The target, a VOC domain-containing protein from Deinococcaceae (possibly one domain of it): MIVGLDHVQVCAPAGCEEAARTFFGTFLELPELRKPAPLRPHGGAWFGLPDGRQVHVGVEQAFAPARKAHPCLRCDDLEALTRRAEQFGVACEPDDRLEQRRVYLADPWGNRWEVVEGGHGSEVLLNDE

The starting design, a 75-residue minibinder: SDTEEERKARIKAFEVLLQNYTIPELKKMSVDDLVAVFKEQEKENGSLELPIFPAYMLFPFEKAQEVIKRLKESQ

Predicted complex (target, then binder):
Amino acid sequence: MIVGLDHVQVCAPAGCEEAARTFFGTFLELPELRKPAPLRPHGGAWFGLPDGRQVHVGVEQAFAPARKAHPCLRCDDLEALTRRAEQFGVACEPDDRLEQRRVYLADPWGNRWEVVEGGHGSEVLLNDE
Amino acid sequence: SDTEEERKARIKAFEVLLQNYTIPELKKMSVDDLVAVFKEQEKENGSLELPIFPAYMLFPFEKAQEVIKRLKESQ
Repeated sequence: MIVGLDHVQVCAPAGCEEAARTFFGTFLELPELRKPAPLRPHGGAWFGLPDGRQVHVGVEQAFAPARKAHPCLRCDDLEALTRRAEQFGVACEPDDRLEQRRVYLADPWGNRWEVVEGGHGSEVLLNDE
Repeated sequence: SDTEEERKARIKAFEVLLQNYTIPELKKMSVDDLVAVFKEQEKENGSLELPIFPAYMLFPFEKAQEVIKRLKESQ
């Protein structure tokens, strides 16, 4: 049976690799992973998360970003991320509607990314007493 | 793929750019103007590396690609 999330994929146009390395590699500080050799001709790039899960950027012909569907990442210092996004001109919109703090980022191709504050295994509202 | 040193150097170059220009100023520039700005910064920094990080962080993807293409053709 299903035992967990393995990775998330977003899509981007052909030639996206340099932009992916800037946003995920340099800005978000995620290490780039080596793609398996059979998949390298497809383009794109893969990045590691500290918990062993992955972010995949896949090439899609005639790419357009989704209006609402998006992945969510966990961040240990949301204020620092927000300041970094502002410093480098990355769109960053906070959302304070929930007790768990979060922001929304736009990547270079317009994909939406939710980022919530919390460490590995963090729980939200498990016991609201 | 980037080493930690390469990452820090790219961030530093971006920070130097932002000491000379505001983000709104850069976003208003034409491709021709951006090519000139990045060539001047390359001379000041003594680096021959393309401005990959500022280009893809600040501009729409297609505009960034064109700026980088123009800079590659001038080397």

The site spanned two helical stretches of the target, one carrying E18, A19, T22, F23, T26 and F27, the other Q87 and F88, along with nearby loops. It mixed aromatic rings with polar groups, and the binder initially faced it mainly with helices 1 and 4. All structures and binding effects here were model predictions, and experiments might show otherwise.

## Candidate 1: K27R

K27R made predicted binding stronger. In binder helix 2, lysine had only grazed target G89, whereas arginine hydrogen-bonded to its backbone. Arginine's longer reach and extra donors probably suited this loop. Although binder F53 lost contact with target F27, this became the current lead.

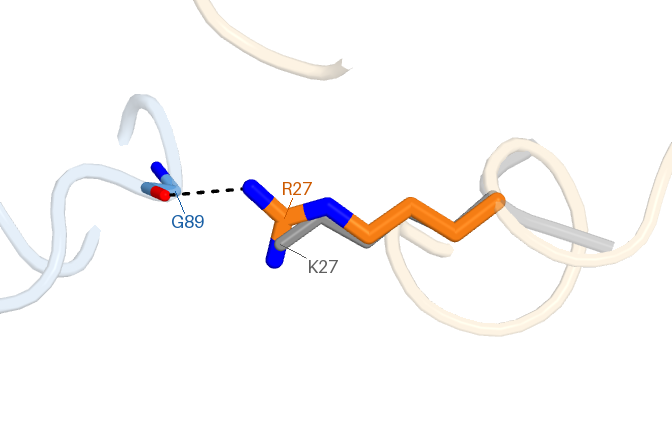
K27R beside target G89, with the old side chain gray, the new one orange and the target blue. The close-ups each come from a single predicted structure, whose polar contacts are dashed; some don't hold up in repeat predictions, and the text doesn't count them.

## Candidate 2: K12E

K12E left predicted binding about the same. Neither side chain at this helix 1 position made steady contact with the target, which may explain why reversing the charge mattered little. The mutation was not kept.

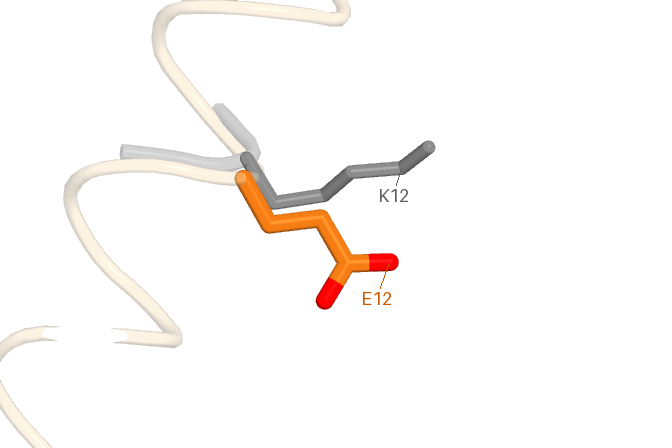
K12E, with no target residue close enough to draw.

## Candidate 3: F14I+M57T

F14I+M57T had a strongly negative predicted effect. In helix 1, isoleucine still met target F88. In helix 4, threonine traded methionine's contacts with target T22, F23 and F27 for one with F88. Both mutations removed hydrophobic bulk, a plausible cost, but their effects could not be separated.

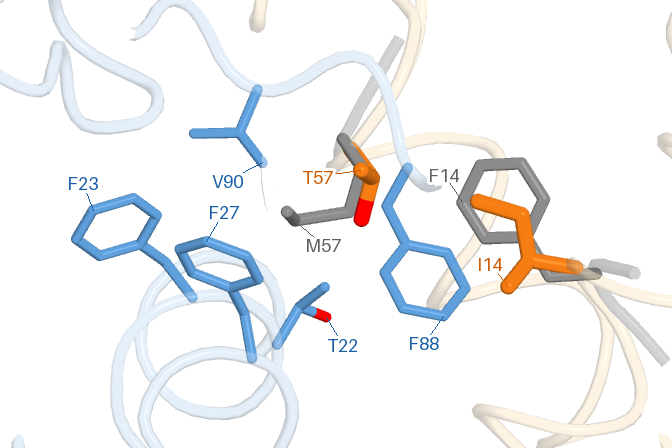
F14I+M57T with target T22, F23, F27, F88 and V90.

## Candidate 4: F53W+Y56F

With F53W+Y56F, the design was less likely to bind, by the model. Both helix 4 rings kept their partners, with W53 adding target F27 and F56 adding target T22. Binder M57, however, lost target F23 and gained V90, so the new rings may have disturbed neighboring packing.

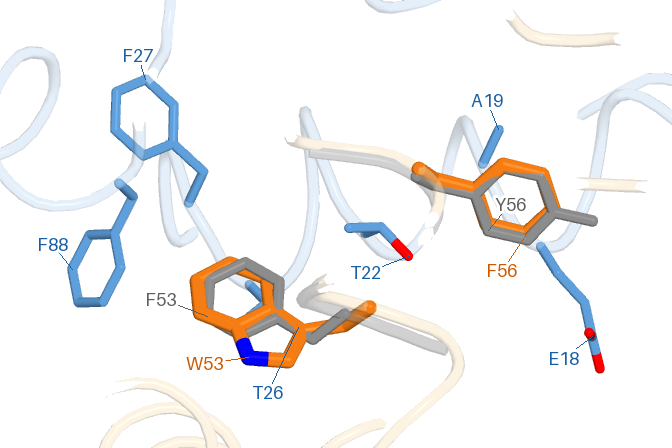
F53W+Y56F with target E18, A19, T22, T26, F27 and F88.

## Candidate 5: D2N

The predicted effect of D2N was neutral. Aspartate in the binder's opening loop had only brushed target T26, and asparagine found no steady partner, so there was apparently little to lose. The current lead stood.

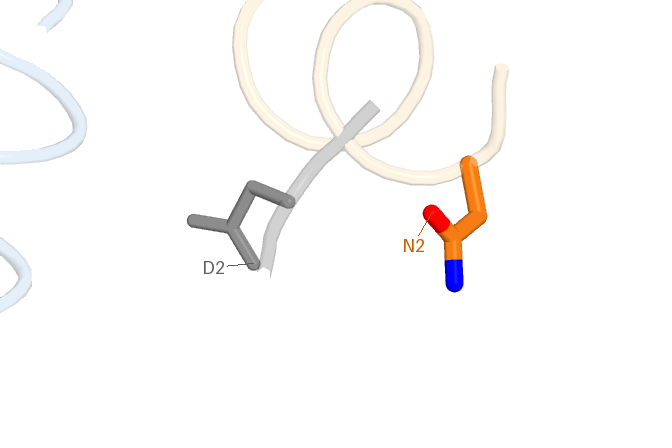
D2N, with the old binder laid onto the new pose and no target residue near enough to draw.

## Candidate 6: M57F

M57F weakened predicted binding. Phenylalanine retained methionine's contacts with target T22, F23 and F27 and added F88 and V90. Touching more did not help, perhaps because a flexible methionine fitted among the target's rings better than another rigid ring.

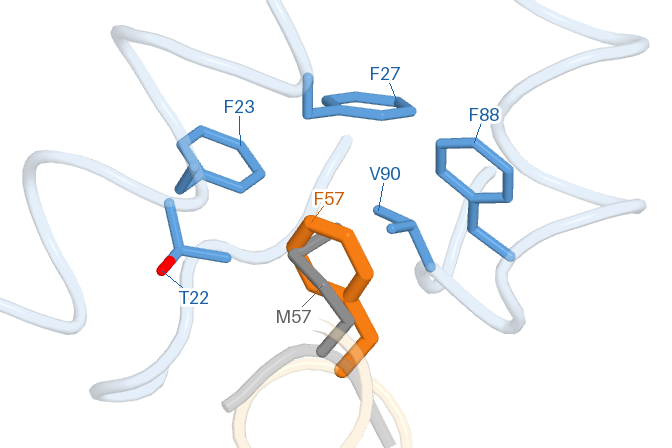
M57F among target T22, F23, F27, F88 and V90.

## Candidate 7: R10T

R10T was about as likely to bind as the current lead, by the model. Helix 1 lost arginine's hydrogen bond to target T26, while binder I11 picked up T26 and binder F53 regained target F27. The bond seemed dispensable or compensated for, and the mutation was dropped.

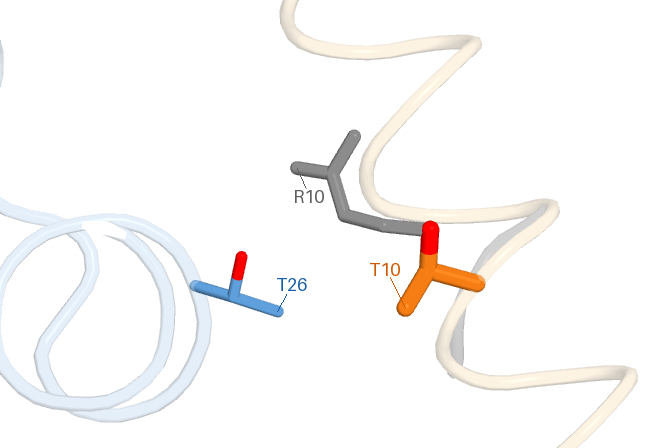
R10T beside target T26.

## Candidate 8: F53I

F53I had a negative predicted effect. Isoleucine touched the same target residues, T22, T26 and F88, so the contacts alone did not explain it. Since tryptophan had also appeared in a weaker candidate, phenylalanine may have offered the best-fitting shape.

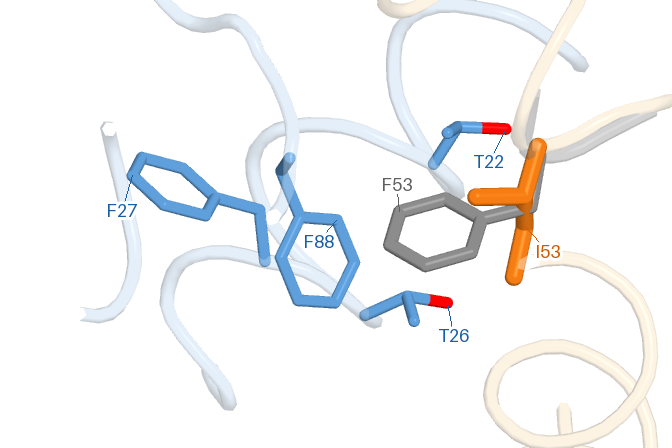
F53I with target T22, T26, F27 and F88.

## Candidate 9: L18F+I68M

Predicted binding was weaker with L18F+I68M. Binder position 18 still only skimmed target Q87, and position 68, in helix 5, lost its faint contact with target E18. Binder E15 also lost its hydrogen bond to Q87, possibly displaced by the larger ring nearby, though neither mutation was tried alone.

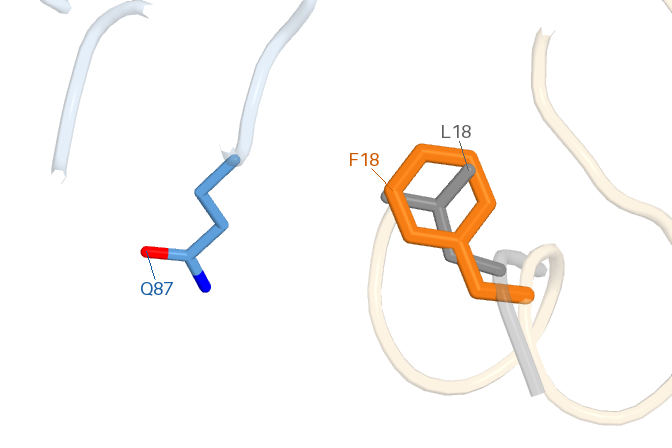
L18F beside target Q87.

## Candidate 10: R10Y+I52Y

R10Y+I52Y made binding less likely, by the model. Binder Y10 rested against target T26 instead of hydrogen-bonding to it. In helix 4, I52 had nestled against target E18 and T22, but tyrosine scarcely met E18, suggesting a poor fit. Either change could have contributed.

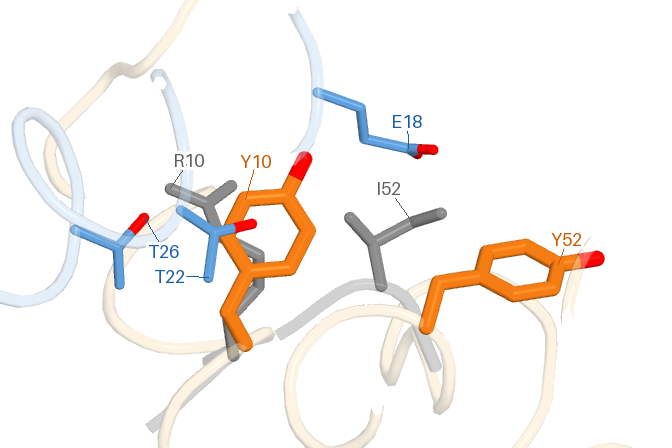
R10Y+I52Y with target E18, T22 and T26.

## Candidate 11: R10Y+F14L

R10Y+F14L made predicted binding much weaker. Binder Y10 left target T26 for T22 and F88, hydrogen-bonding to the F88 backbone, while L14 stayed on F88. Binder E15, I52 and F53 lost their respective contacts with target Q87, E18 and T26, suggesting that the pair unsettled the wider interface.

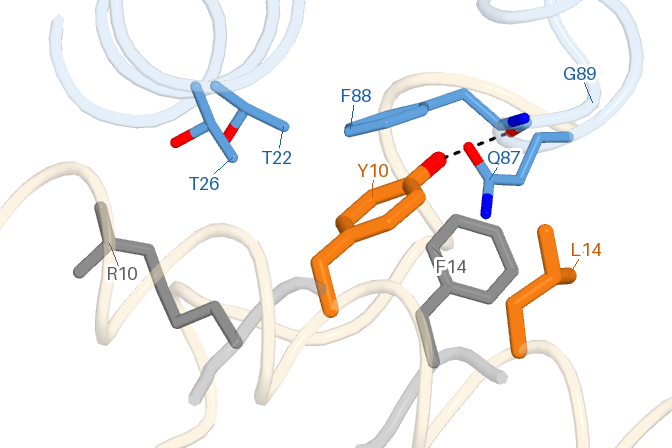
R10Y+F14L with target T22, T26, Q87, F88 and G89.

## Candidate 12: K12E+P51V

K12E+P51V had a positive predicted effect. Neither position steadily touched the target before or after, but binder F53 regained target F27. That contact had also returned with the neutral K12E alone, so it did not explain the gain. The comparison pointed to P51V, which might have steadied helix 4 by restoring the backbone NH that proline lacks. Both mutations joined K27R in the current lead.

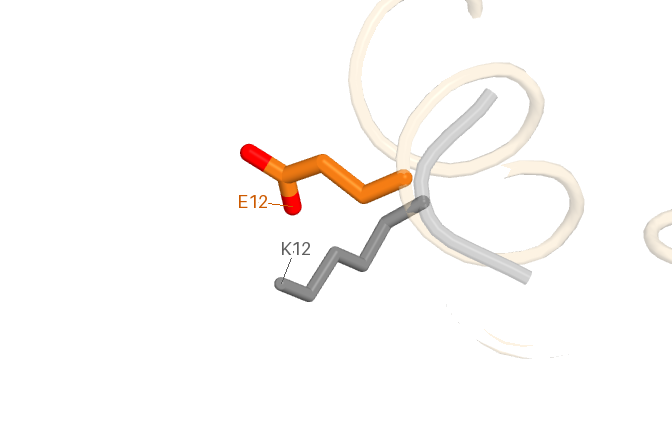
K12E, with no target residue within drawing range.

## Candidate 13: F14L

F14L gave weaker predicted binding. Leucine still met target F88, but could not offer ring-to-ring packing, which may have helped seat the binder. Elsewhere, binder F53 and M57 lost target F27 and F23 respectively, and binder Y56 lost a hydrogen bond to target E18.

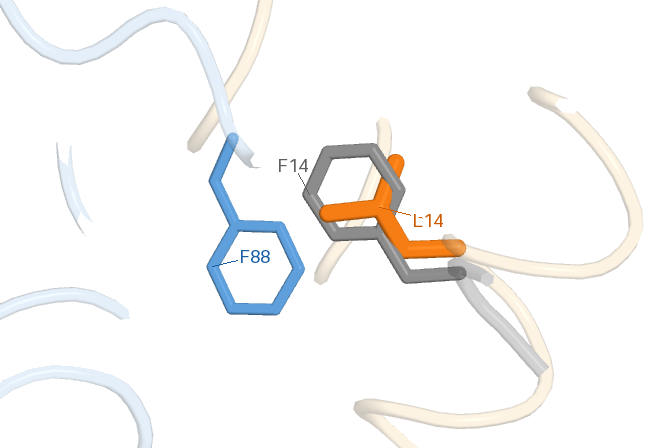
F14L against target F88.

## Candidate 14: R7D+I23V

With R7D+I23V, the design was far less likely to bind, by the model. In helix 1, R7 had lain against target T26 and E29. Aspartate hydrogen-bonded to T26 but lost E29, whose like charge may have repelled it. In helix 2, shortening I23 to valine removed a contact with target F88. Either loss could have mattered.

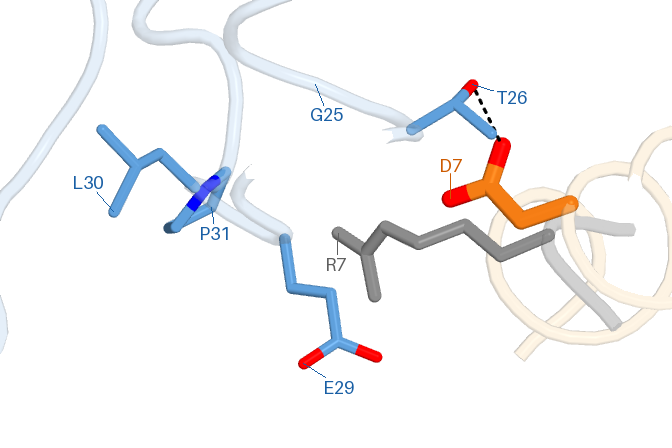
R7D with target G25, T26, E29, L30 and P31.

## Candidate 15: I23N+M57F

The predicted effect of I23N+M57F was strongly negative. Binder I23 had touched target F88, and M57 target F23 and F27, but the mutant could not be placed reliably. M57F had already hurt an earlier lead, and putting polar asparagine in a hydrophobic spot plausibly added to the cost.

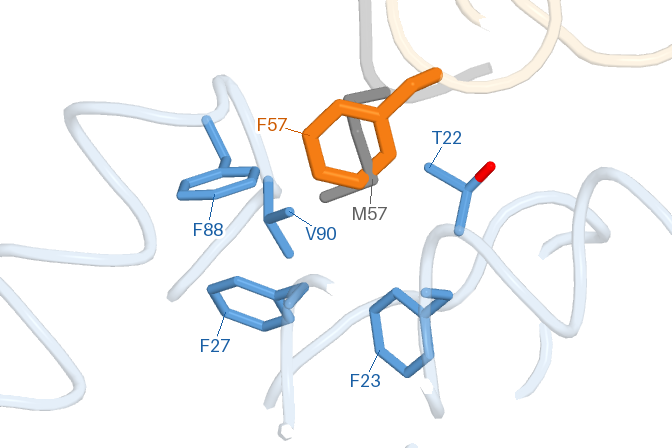
M57F with target T22, F23, F27, F88 and V90.

## Candidate 16: Y56V+I68V

Y56V+I68V left predicted binding far weaker. Binder V56 kept target A19 and T22 but lost tyrosine's packing and hydrogen bond with target E18. Binder position 68 remained marginal near E18. Losing tyrosine's reach and hydroxyl seemed the likelier cause, though it was not isolated.

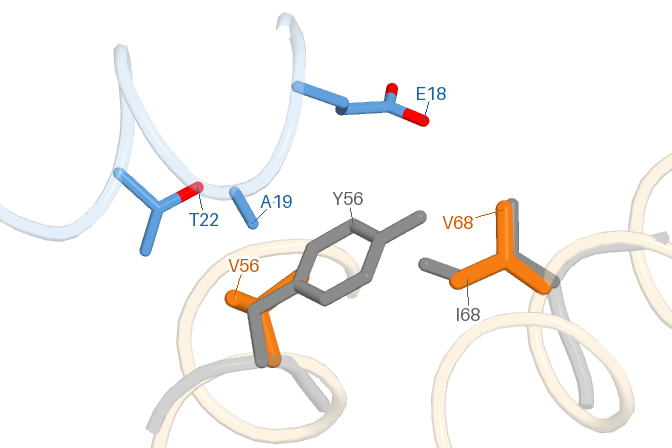
Y56V+I68V with target E18, A19 and T22.

## Candidate 17: R7Y+M57Q

R7Y+M57Q made binding much less likely, by the model. The mutations replaced the arginine lying against target T26 and E29 and the methionine against target F23 and F27. No dependable arrangement of the complex emerged, so new contacts could not explain the result.

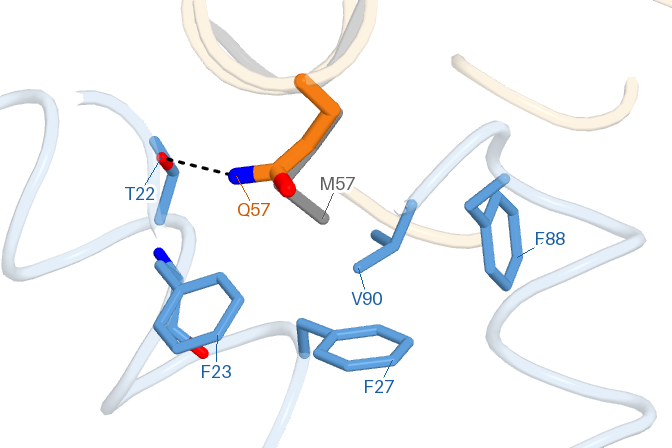
M57Q with target T22, F23, F27, F88 and V90.

## Candidate 18: M57Q

M57Q had a large negative predicted effect. Glutamine hydrogen-bonded to target T22 but gave up methionine's packing against target F23 and F27. The two side chains are similar in length and flexibility, which suggested that this aromatic patch needed a nonpolar partner.

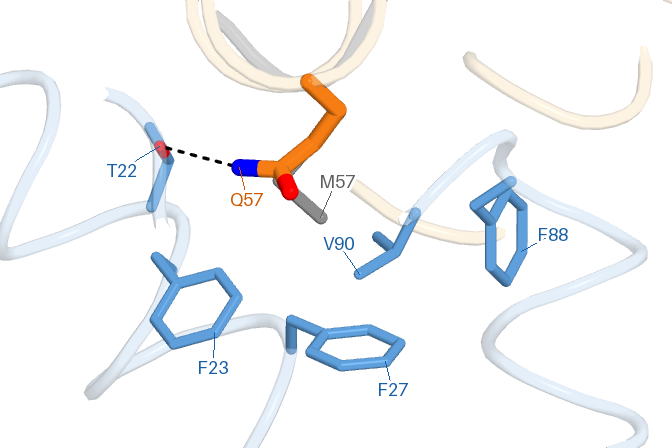
M57Q among target T22, F23, F27, F88 and V90.

## Candidate 19: D2N+E4K

D2N+E4K strengthened predicted binding. Where binder D2 had only grazed target T26, N2 settled against target G25 and hydrogen-bonded to the backbones of G25 and L30. Position 4, in helix 1, had no steady target contact either way. D2N alone had been neutral on an earlier lead, so the new bonds may have depended on E4K or the intervening mutations. Both were kept.

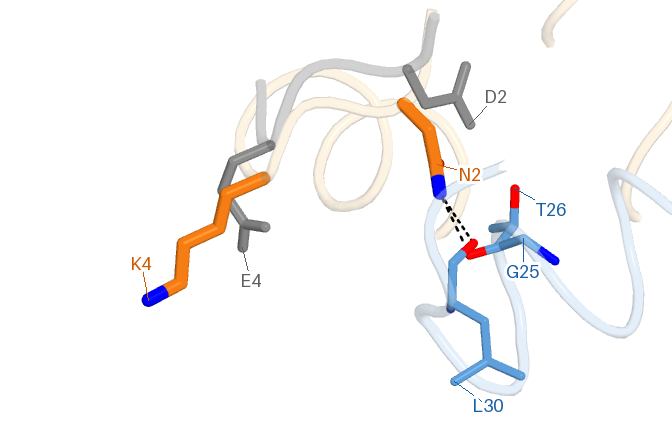
D2N+E4K with target G25, T26 and L30.

## What the predictions favored

The best design carried D2N+E4K+K12E+K27R+P51V, and its predicted binding was far stronger than the starting design's, with a confidently modelled interface.

Its sequence: SNTKEERKARIEAFEVLLQNYTIPELRKMSVDDLVAVFKEQEKENGSLELVIFPAYMLFPFEKAQEVIKRLKESQ

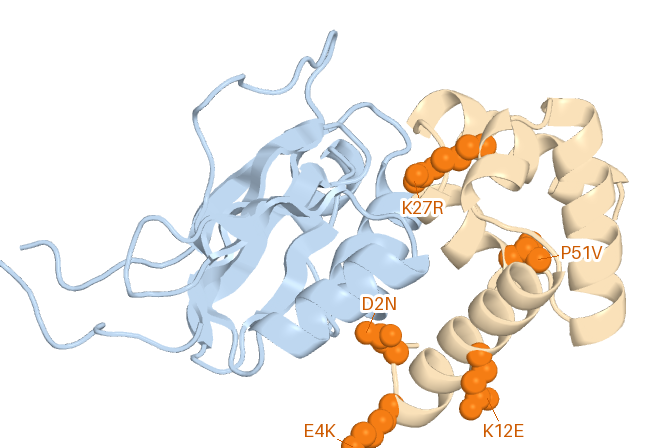
The final complex, with the target pale blue, the binder pale orange and the changed side chains as orange spheres.

The predictions favored a closely fitted hydrophobic center. Binder position 57 did best with flexible, nonpolar methionine against target F23 and F27. Positions 14 and 53 preferred phenylalanine, both touching target F88. Paired mutations gave less direct support for keeping binder Y56 and I52 at target E18, binder I23 at target F88, and binder R7 near target E29.

Around that center, the better designs had hydrogen-bond donors reaching the target's backbone, from binder R27 to G89 and from binder N2 to G25 and L30, plus valine in place of proline at binder position 51. The changes to avoid, by the model, were a polar side chain or rigid ring at 57, smaller aliphatic residues at 14 or 53, and probably a short side chain at 56. Extra contacts in the center did not by themselves improve predicted binding.